# Fitting a nanobody to the acidic loops of translation initiation factor 4C

This site on eukaryotic translation initiation factor 4C asks a binder to handle mixed chemistry on a surface made mostly of loops. Acidic side chains and exposed backbone lie beside nonpolar ones, and any polar group that a binder covers needs a partner to replace the water it loses. Every structure and binding effect described here is a computed prediction, with no experiment behind it.

Target sequence: KPSGKGGKNRRRGKNENESEKRELVFKEDGQEYAQVIKMLGNGRLEAMCFDGVKRLCHIRGKLRKKVWINTSDIILVGLRDYQDNKADVILKYNADEARSLKAYGELPEHGEDHLSPGVQDQPG

Starting nanobody (VHH): QVKLEESGGGLVQAGRSLRLSCAASEHFSSIYKMGWFRQAPGKERESVAVILIGSGRTSYADSVKGRFTISRDNAKKTLYLQMNSLKPEDTAVYYCAATLRSSPFDMSWGQGTQVTVSS

Backbone model:
């Protein structure tokens, strides 16, 4: 337990706003926002992209060293020209960034996810 | 579920312009995104242009960038596609599509409007 502000918390607290306050990245052409459905291991995950397509996503090694990605996280993916159901993870949004995306209208603010039982994607 | 009605399609000479309209049954505050898709004979339906209604962010297929512009009029609940410098390969049925904020993966489709570009 750190004593006062002098220990590990001082170093973290000193940089907390600056380290968490990176410029918000919006999607560009060829990119899409997604929510992680499940982690698959070996640098792969399945995500529901907000264009309505489930994709197998590859996490680059450098990104794997920087961030911890879990189920339900919001991520940005790069779409592939020739493999429509595959994508590459560009970054993971933290909770404040995901809320900002919702506030800007980049993500739906109040909608139920298609992953809920009543609205899940069904083959018909 | 959003009801969508396209209009503005027709026959047009290459190099000319056409504007498509899509009237929505819902106020745009209820809509997450809208877009235009097209399907040429013998091809799969493809995305042409999409707008996120809340942020105004747009995206375009590479084949139409610089020539097509998506826009909207919130008061009229109408989405537009301005198509300039039309080419014969733009010939297709154009569909308006939308998703609600409450069900953002549930795509609603219009009936489509034919655009034919003659050389």
């Amino acid at each position: 337990k750190p004593s006062g502000k002098g220990g590990k918390n001082r170093r973290r607290g000193k940089n907390e706003n600056e380290s968490e306050k990176r410029e918000l990245v919006f999607k560009e052409d060829g990119q899409e926002y997604a929510q992680v459905i499940k982690m698959l291991g070996n640098g792969r995950l399945e995500a529901m992209c907000f264009d309505g397509v489930k994709r197998l996503c590859h996490i680059r090694g450098k990104l794997r060293k920087k961030v911890w990605i879990n189920t339900s996280d919001i991520i940005l993916v790069g779409l592939r020209d020739y493999q429509d159901n595959k994508a590459d993870v560009i970054l993971k949004y933290n909770a404040d960034e995901a809320r900002s995306l919702k506030a800007y209208g980049e993500l739906p603010e109040h909608g139920e996810d298609h992953l809920s039982p009543g609205v899940q994607d069904q083959p018909g | 579920q959003v009801k969508l009605e396209e209009s503005g399609g027709g026959l047009v000479q290459a190099g000319r312009s056409l504007r498509l309209s899509c009237a929505a049954s819902e106020h745009f505050s209820s809509i997450y995104k809208m877009g235009w898709f097209r399907q040429a004979p013998g091809k799969e339906r493809e995305s042409v242009a999409v707008i996120l209604i809340g942020s105004g962010r747009t995206s375009y297929a590479d084949s139409v960038k610089g020539r097509f512009t998506i826009s909207r009029d919130n008061a009229k609940k109408t989405l537009y596609l301005q198509m300039n410098s039309l080419k014969p390969e733009d010939t297709a049925v154009y569909y308006c599509a939308a998703t609600l904020r409450s069900s953002p993966f549930d795509m609603s489709w219009g009936q489509g409007t034919q655009v034919t570009v003659s050389s």

Residues are numbered sequentially along each chain, not by an antibody scheme.

In the starting model, CDR1 residue Y32 lies against target E106, L107 and P108 and hydrogen-bonds to the E106 backbone, while binder K33 bonds to the target F50 backbone. From CDR2, L52, S55 and R57 gather around target E106. Framework K65 forms a salt bridge with target D29. In CDR3, R101 pairs with target E109, P104 rests on target P108, and F105 covers target M48 and F50.

Each trial applies its swaps, always in the binder, to the running best and is compared with it.

## CDR3 and the target's F50 and P108 loops

Trial 1 makes T58Y/F105T, and predicted binding is essentially unchanged. Binder T58 only grazes target D29, and tyrosine there finds no steady partner. Threonine at 105 keeps the phenylalanine's contacts with target M48 and F50 and adds G52, while binder P104 also reaches F50. A ring at 105 therefore seems dispensable in this setting. The starting design remains the running best.

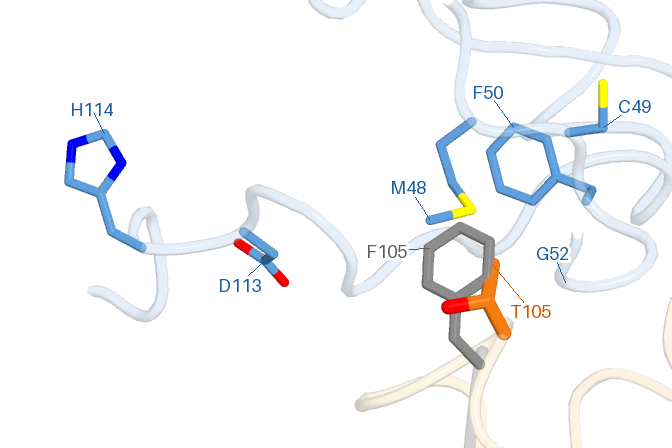
F105T near target M48, F50 and G52, with the old side chain gray, the new one orange and target residues blue. Each close-up shows one of several predicted models, with close polar atoms joined by dashes; the text goes by what most predictions agree on, which may be fewer bonds.

With F105A/D106N in trial 2, the modelled interface deteriorates sharply, and no reliable pose emerges. Alanine may be too small to cover target M48 and F50 as phenylalanine and threonine do. Binder D106 has no steady target contact, but removing its charge could affect the loop, so the cause stays open. Neither swap is kept.

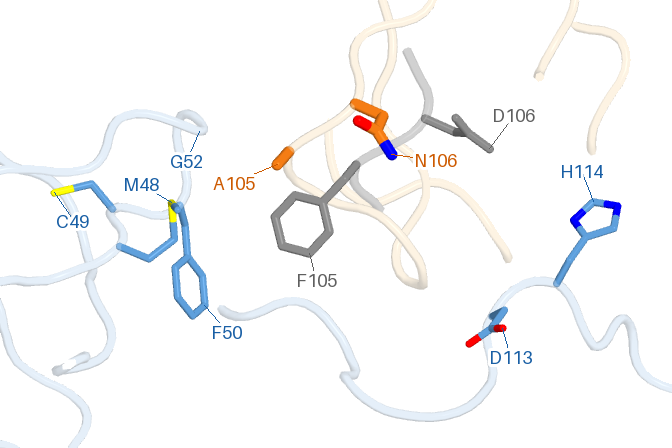
F105A/D106N with target M48, F50, G52 and H114.

Trial 3, R101S/S102Y, is favored by the calculation and becomes the running best. Binder R101 gives up its salt bridge to target E109, leaving a serine that just brushes P108 and H110. Position 102 trades a faint touch on target E112 for faint ones on H110, V119 and D121. Binder R57 gains a hydrogen bond to the target K27 backbone but stops packing on F26 and K27. These contacts do not clearly explain the gain.

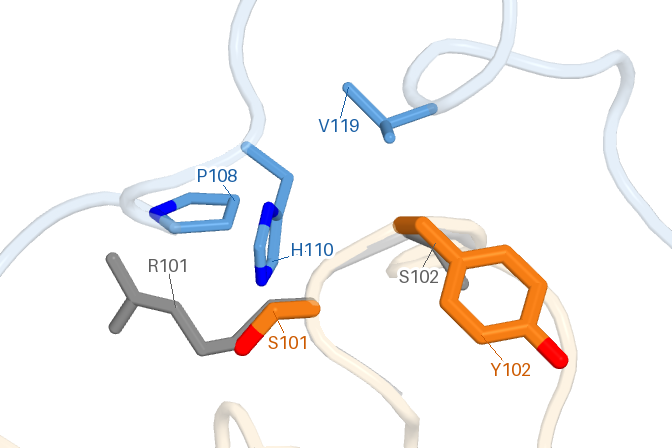
R101S/S102Y near target P108, H110 and V119, with the old binder laid onto the new pose.

## The CDR loops around target E106

Y32W/R57Y/P104L, in trial 4, is expected to hurt badly and is discarded. The model cannot place this variant with confidence. In the running best, binder Y32 nestles against target F50 and E106 through P108, R57 forms a salt bridge with target E106, and P104 sits on target P108. Lost charge, added bulk and the loss of proline's constraint on the backbone are all plausible causes.

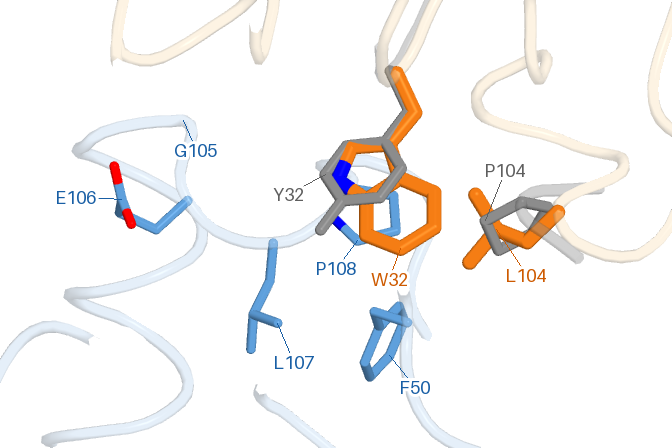
Y32W and P104L near target F50, E106, L107 and P108, with the variant laid onto the earlier design's pose.

Trial 5 introduces G54R/S103G, and predicted binding is reduced. Binder G54 hardly meets the target, whereas arginine bonds to the backbone of target K102 and A103, lies against G105 and forms a salt bridge with E109. Binder S55, however, stops packing on target E106, and position 103 has no steady contact before or after. Moving a glycine from one loop to another may cost more than the new bonds repay. The pair is dropped.

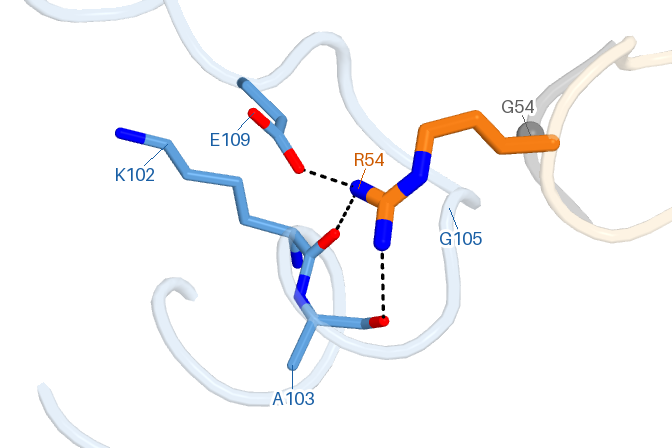
G54R with target K102, A103, G105 and E109.

Trial 6 tests R57K/Y102R, which the model rates far less likely to bind and leaves without a dependable pose. Binder Y102 has only glancing contacts to lose, while R57 links the target K27 backbone to E106. Lysine keeps the charge but lacks arginine's broad, flat group of hydrogen-bond donors, which may matter here. The running best stands.

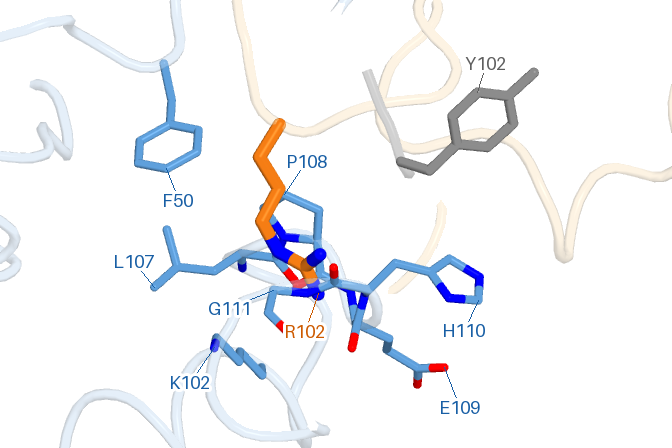
Y102R near target P108, E109 and H110, with the variant laid onto the earlier design's pose.

## The target's F50 loop and C-terminal stretch

In trial 7, F28L/K33R/S103F, the modelled interface improves, and all three swaps carry forward. Binder K33 bonds to the target F50 backbone; arginine keeps that bond, adds one to the D51 backbone and packs against D51. Its wider donor group plausibly suits adjacent backbone carbonyls. Binder F103 reaches target Q122 where serine had no steady partner, and F105 picks up target H114, although R57 loses its bond to target K27. Position 28 stays out of steady contact. The gain cannot be assigned to any single swap.

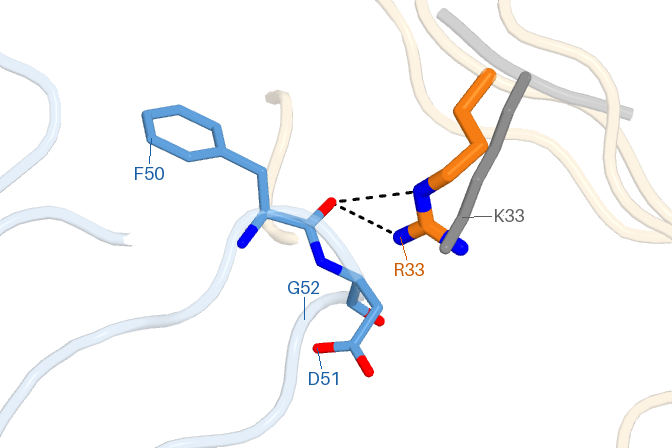
K33R with target F50, D51 and G52.

S101Q/Y102K, in trial 8, is expected to help and gives the new running best. Binder S101 only skims target P108 and H110, but the longer glutamine hydrogen-bonds to the E109 backbone. At 102, the tyrosine, which by now rests on target H110, gives way to a lysine with a backbone hydrogen bond to H114. Better-defined polar contacts along this loop may explain the gain.

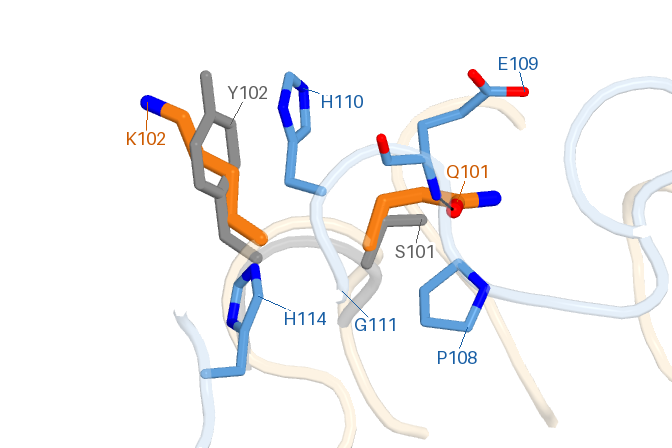
S101Q/Y102K with target P108, E109, H110 and H114.

Trial 9, R33G/S55F, is strongly disfavored by the calculation and yields no trustworthy pose. Glycine removes the side chain that bonds to target F50 and D51. Phenylalanine removes the hydroxyl of binder S55, a natural partner for target E106, and puts a large ring where serine fits against G105. Either could be enough, and both are discarded.

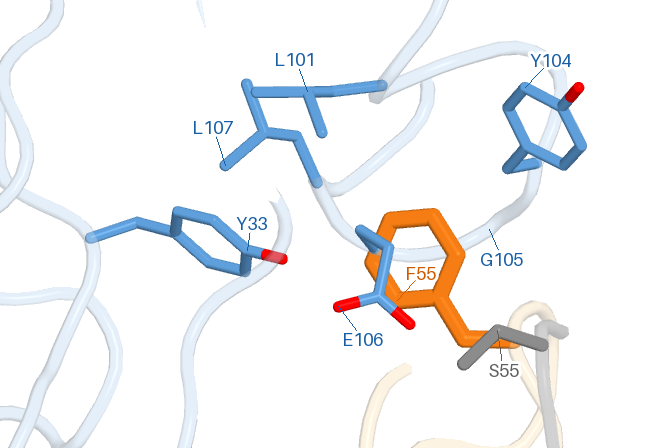
S55F near target Y104, G105 and E106, with the variant laid onto the earlier design's pose.

## The nonpolar contacts at target M48, F50 and P108

Trial 10 brings S59V/F103Y/P104R, and predicted binding is greatly reduced, with no settled pose. In the running best, binder S59 and F103 have only marginal contact with target D29 and H114, respectively. The most evident chemical change is at binder 104, where a long, charged chain replaces a compact ring stacked on target P108, though its effect is not isolated. The variant is set aside.

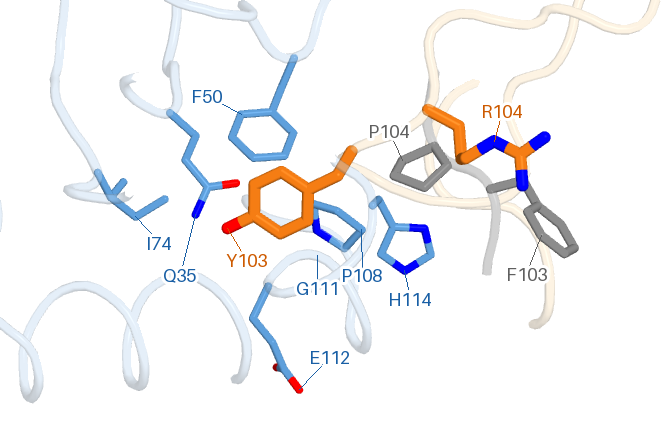
F103Y/P104R near target F50, P108 and H114, with the variant laid onto the earlier design's pose.

Under Y32N/R33K/F105Y, trial 11, the modelled interface deteriorates severely and its geometry becomes uncertain. Asparagine lacks the ring that binder Y32 spreads over target F50, L107 and P108. Tyrosine at 105 brings a hydroxyl toward target M48, F50 and H114, and lysine at 33 undoes the swap that reached target D51. Earlier designs dock with that lysine, so it seems unlikely to be the whole cause. Nothing is kept.

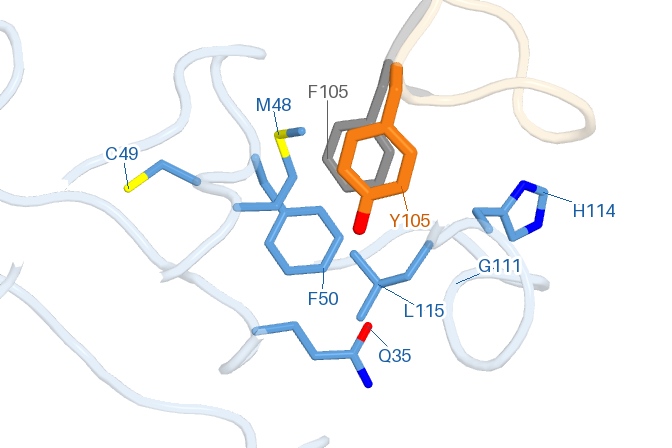
F105Y near target M48, F50 and H114, with the variant laid onto the earlier design's pose.

Trial 12 makes Y32W/R57H, a pair expected to hurt considerably, and the running best holds. Tryptophan keeps the tyrosine's backbone bond and its contacts with target F50, L107 and P108, but no longer packs on E106. Histidine still hydrogen-bonds to target K27 and E106, yet loses the salt bridge and the contact with F26. Binder R33 also loses its bond to target D51. Hydrogen bonding alone apparently does not make up for the altered charge and fit.

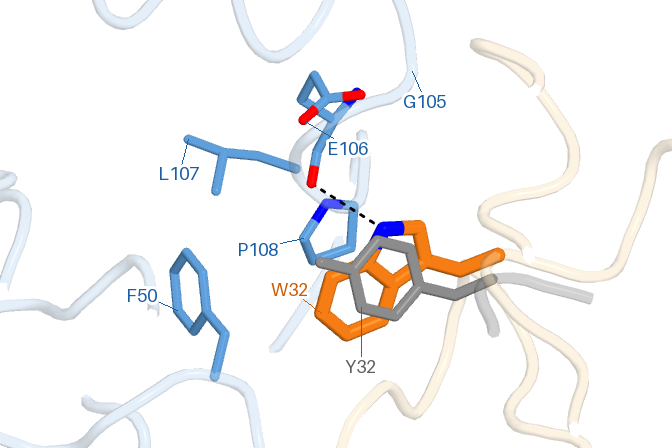
Y32W with target F50, E106, L107 and P108.

P104Y/F105L, in trial 13, is much less likely to bind, by the model, and is not retained. No convincing pose is available to inspect. The original residues cover target P108, M48, F50 and H114. Since threonine is tolerated at binder 105 in trial 1, replacing the proline is a reasonable suspect, but leucine may also fit poorly.

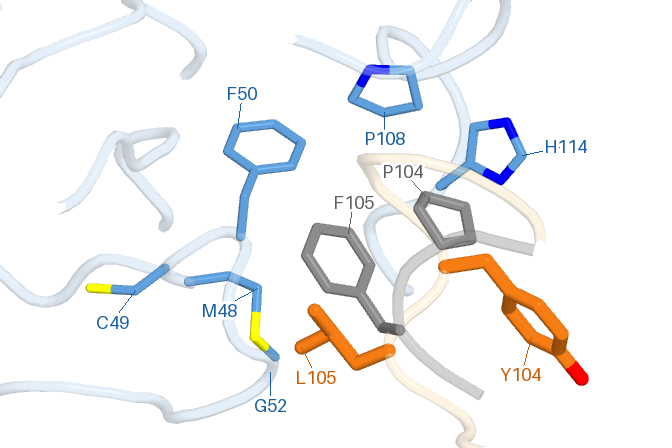
P104Y/F105L near target M48, F50, P108 and H114, with the variant laid onto the earlier design's pose.

## CDR2 between target K27 and E106

Trial 14, S55F/K102Q, is heavily disfavored by the calculation and is dropped. The phenylalanine settles on target Y104, giving up the serine's packing on G105 and E106 and its hydrogen bond to E106. Glutamine at 102 loses the bond to target H114 and only brushes H110 and H114. Binder R57 also slips off its packing with target K27. Together with trial 9, this suggests that position 55 suits a small polar residue, although both trials include another swap.

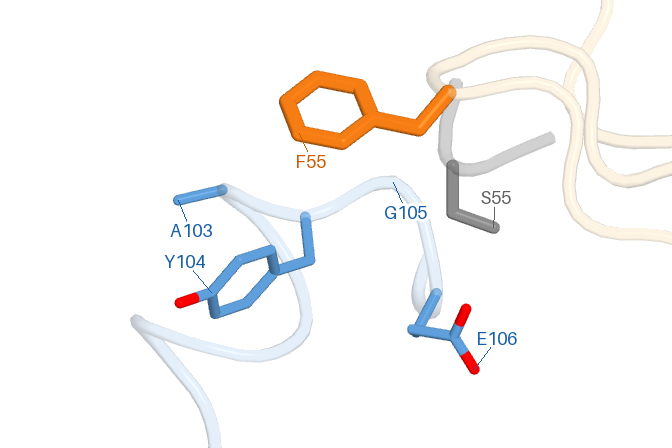
S55F with target Y104, G105 and E106.

For R57K/Q101R in trial 15, predicted binding is steeply reduced, and the pose is unresolved. In the running best, binder Q101 bonds to the target E109 backbone, while R57 lies along target F26, K27 and E106, with both its backbone bond and its salt bridge. The starting design accommodates arginine at 101, and R57K recurs from trial 6, so suspicion falls mainly on the lysine. Neither swap advances.

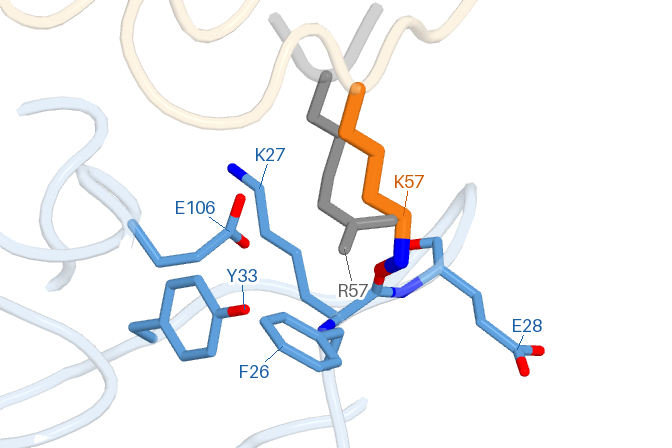
R57K with target F26, K27 and E106.

Trial 16 applies R57W/P104W, and the modelled interface deteriorates. Of the arginine's contacts, tryptophan at 57 keeps only packing on target K27. Tryptophan at 104 extends from target P108 onto M48 and F50, but binder F105 loses F50, so the new ring seems partly to take over its neighbor's role. Binder S59 gains a hydrogen bond to target D29. A large residue can thus be accommodated at 104, but the running best stays ahead.

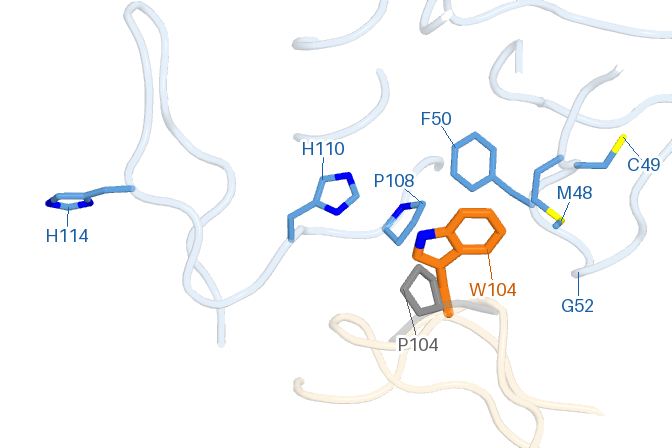
P104W with target M48, F50 and P108.

Trial 17, L52V/R57F/F103Y, is far less likely to bind, by the model, which offers no firm pose. Valine shortens the binder side chain resting on target E106, and phenylalanine at 57 can supply neither a salt bridge nor a side-chain hydrogen bond. Binder F103 barely meets target H114, so its contacts say little about the added hydroxyl. These swaps are also discarded.

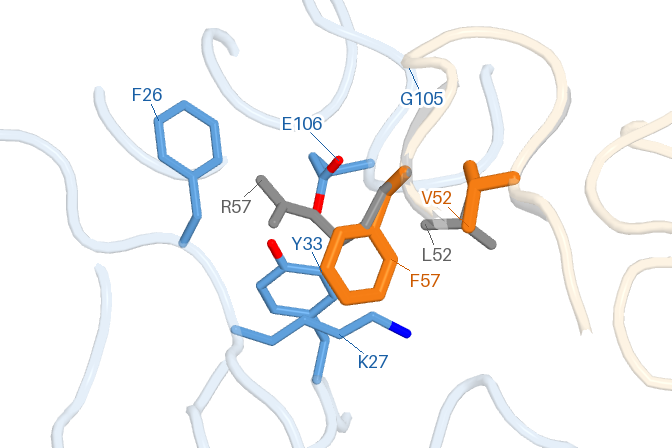
L52V and R57F near target F26, K27 and E106, with the variant laid onto the earlier design's pose.

## The resulting interface

The overall best is the design from trial 8, which differs from the start by F28L/K33R/R101Q/S102K/S103F. Its predicted binding is greatly improved over the start, and its interface is modelled with confidence.

Final nanobody: QVKLEESGGGLVQAGRSLRLSCAASEHLSSIYRMGWFRQAPGKERESVAVILIGSGRTSYADSVKGRFTISRDNAKKTLYLQMNSLKPEDTAVYYCAATLQKFPFDMSWGQGTQVTVSS

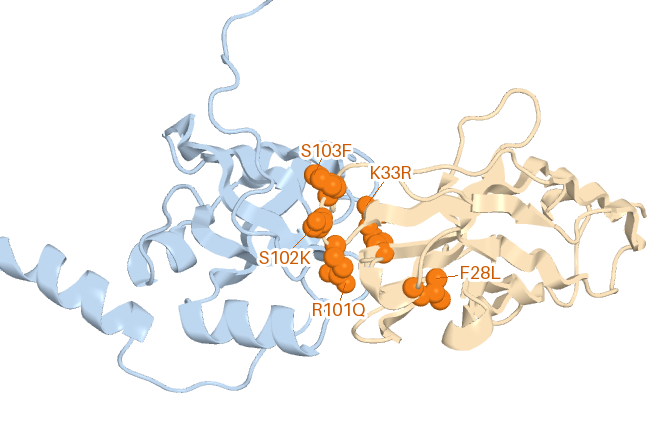
The whole final complex, with the target pale blue, the binder pale orange and side chains that differ from the start as orange spheres.

## What this target wants from a binder

The predictions favor a binder that surrounds target E106 with complementary groups: arginine at 57 for the salt bridge and the K27 backbone, a small hydroxyl at 55, leucine at 52, and tyrosine at 32 to bond to the E106 backbone while covering F50, L107 and P108. Binder K65 supplies a further salt bridge to target D29, though it is never varied.

Elsewhere, the favored designs pair with the target's backbone, using arginine at 33 for F50 and D51 and glutamine at 101 for E109, alongside lysine at 102 with its backbone bond to H114. Proline at binder 104 and phenylalanine at 105 provide nonpolar cover for target P108, M48 and F50, with threonine at 105 tolerated in the starting design.

The calculations argue against replacing binder R57, even with lysine, and against changing Y32 or P104, putting a bulky ring at 55 or stripping the side chain from 33. Every trial combines swaps, so these preferences are inferences. A new salt bridge or a larger ring is not enough in itself: the predictions favor additions that preserve the arrangement around target E106.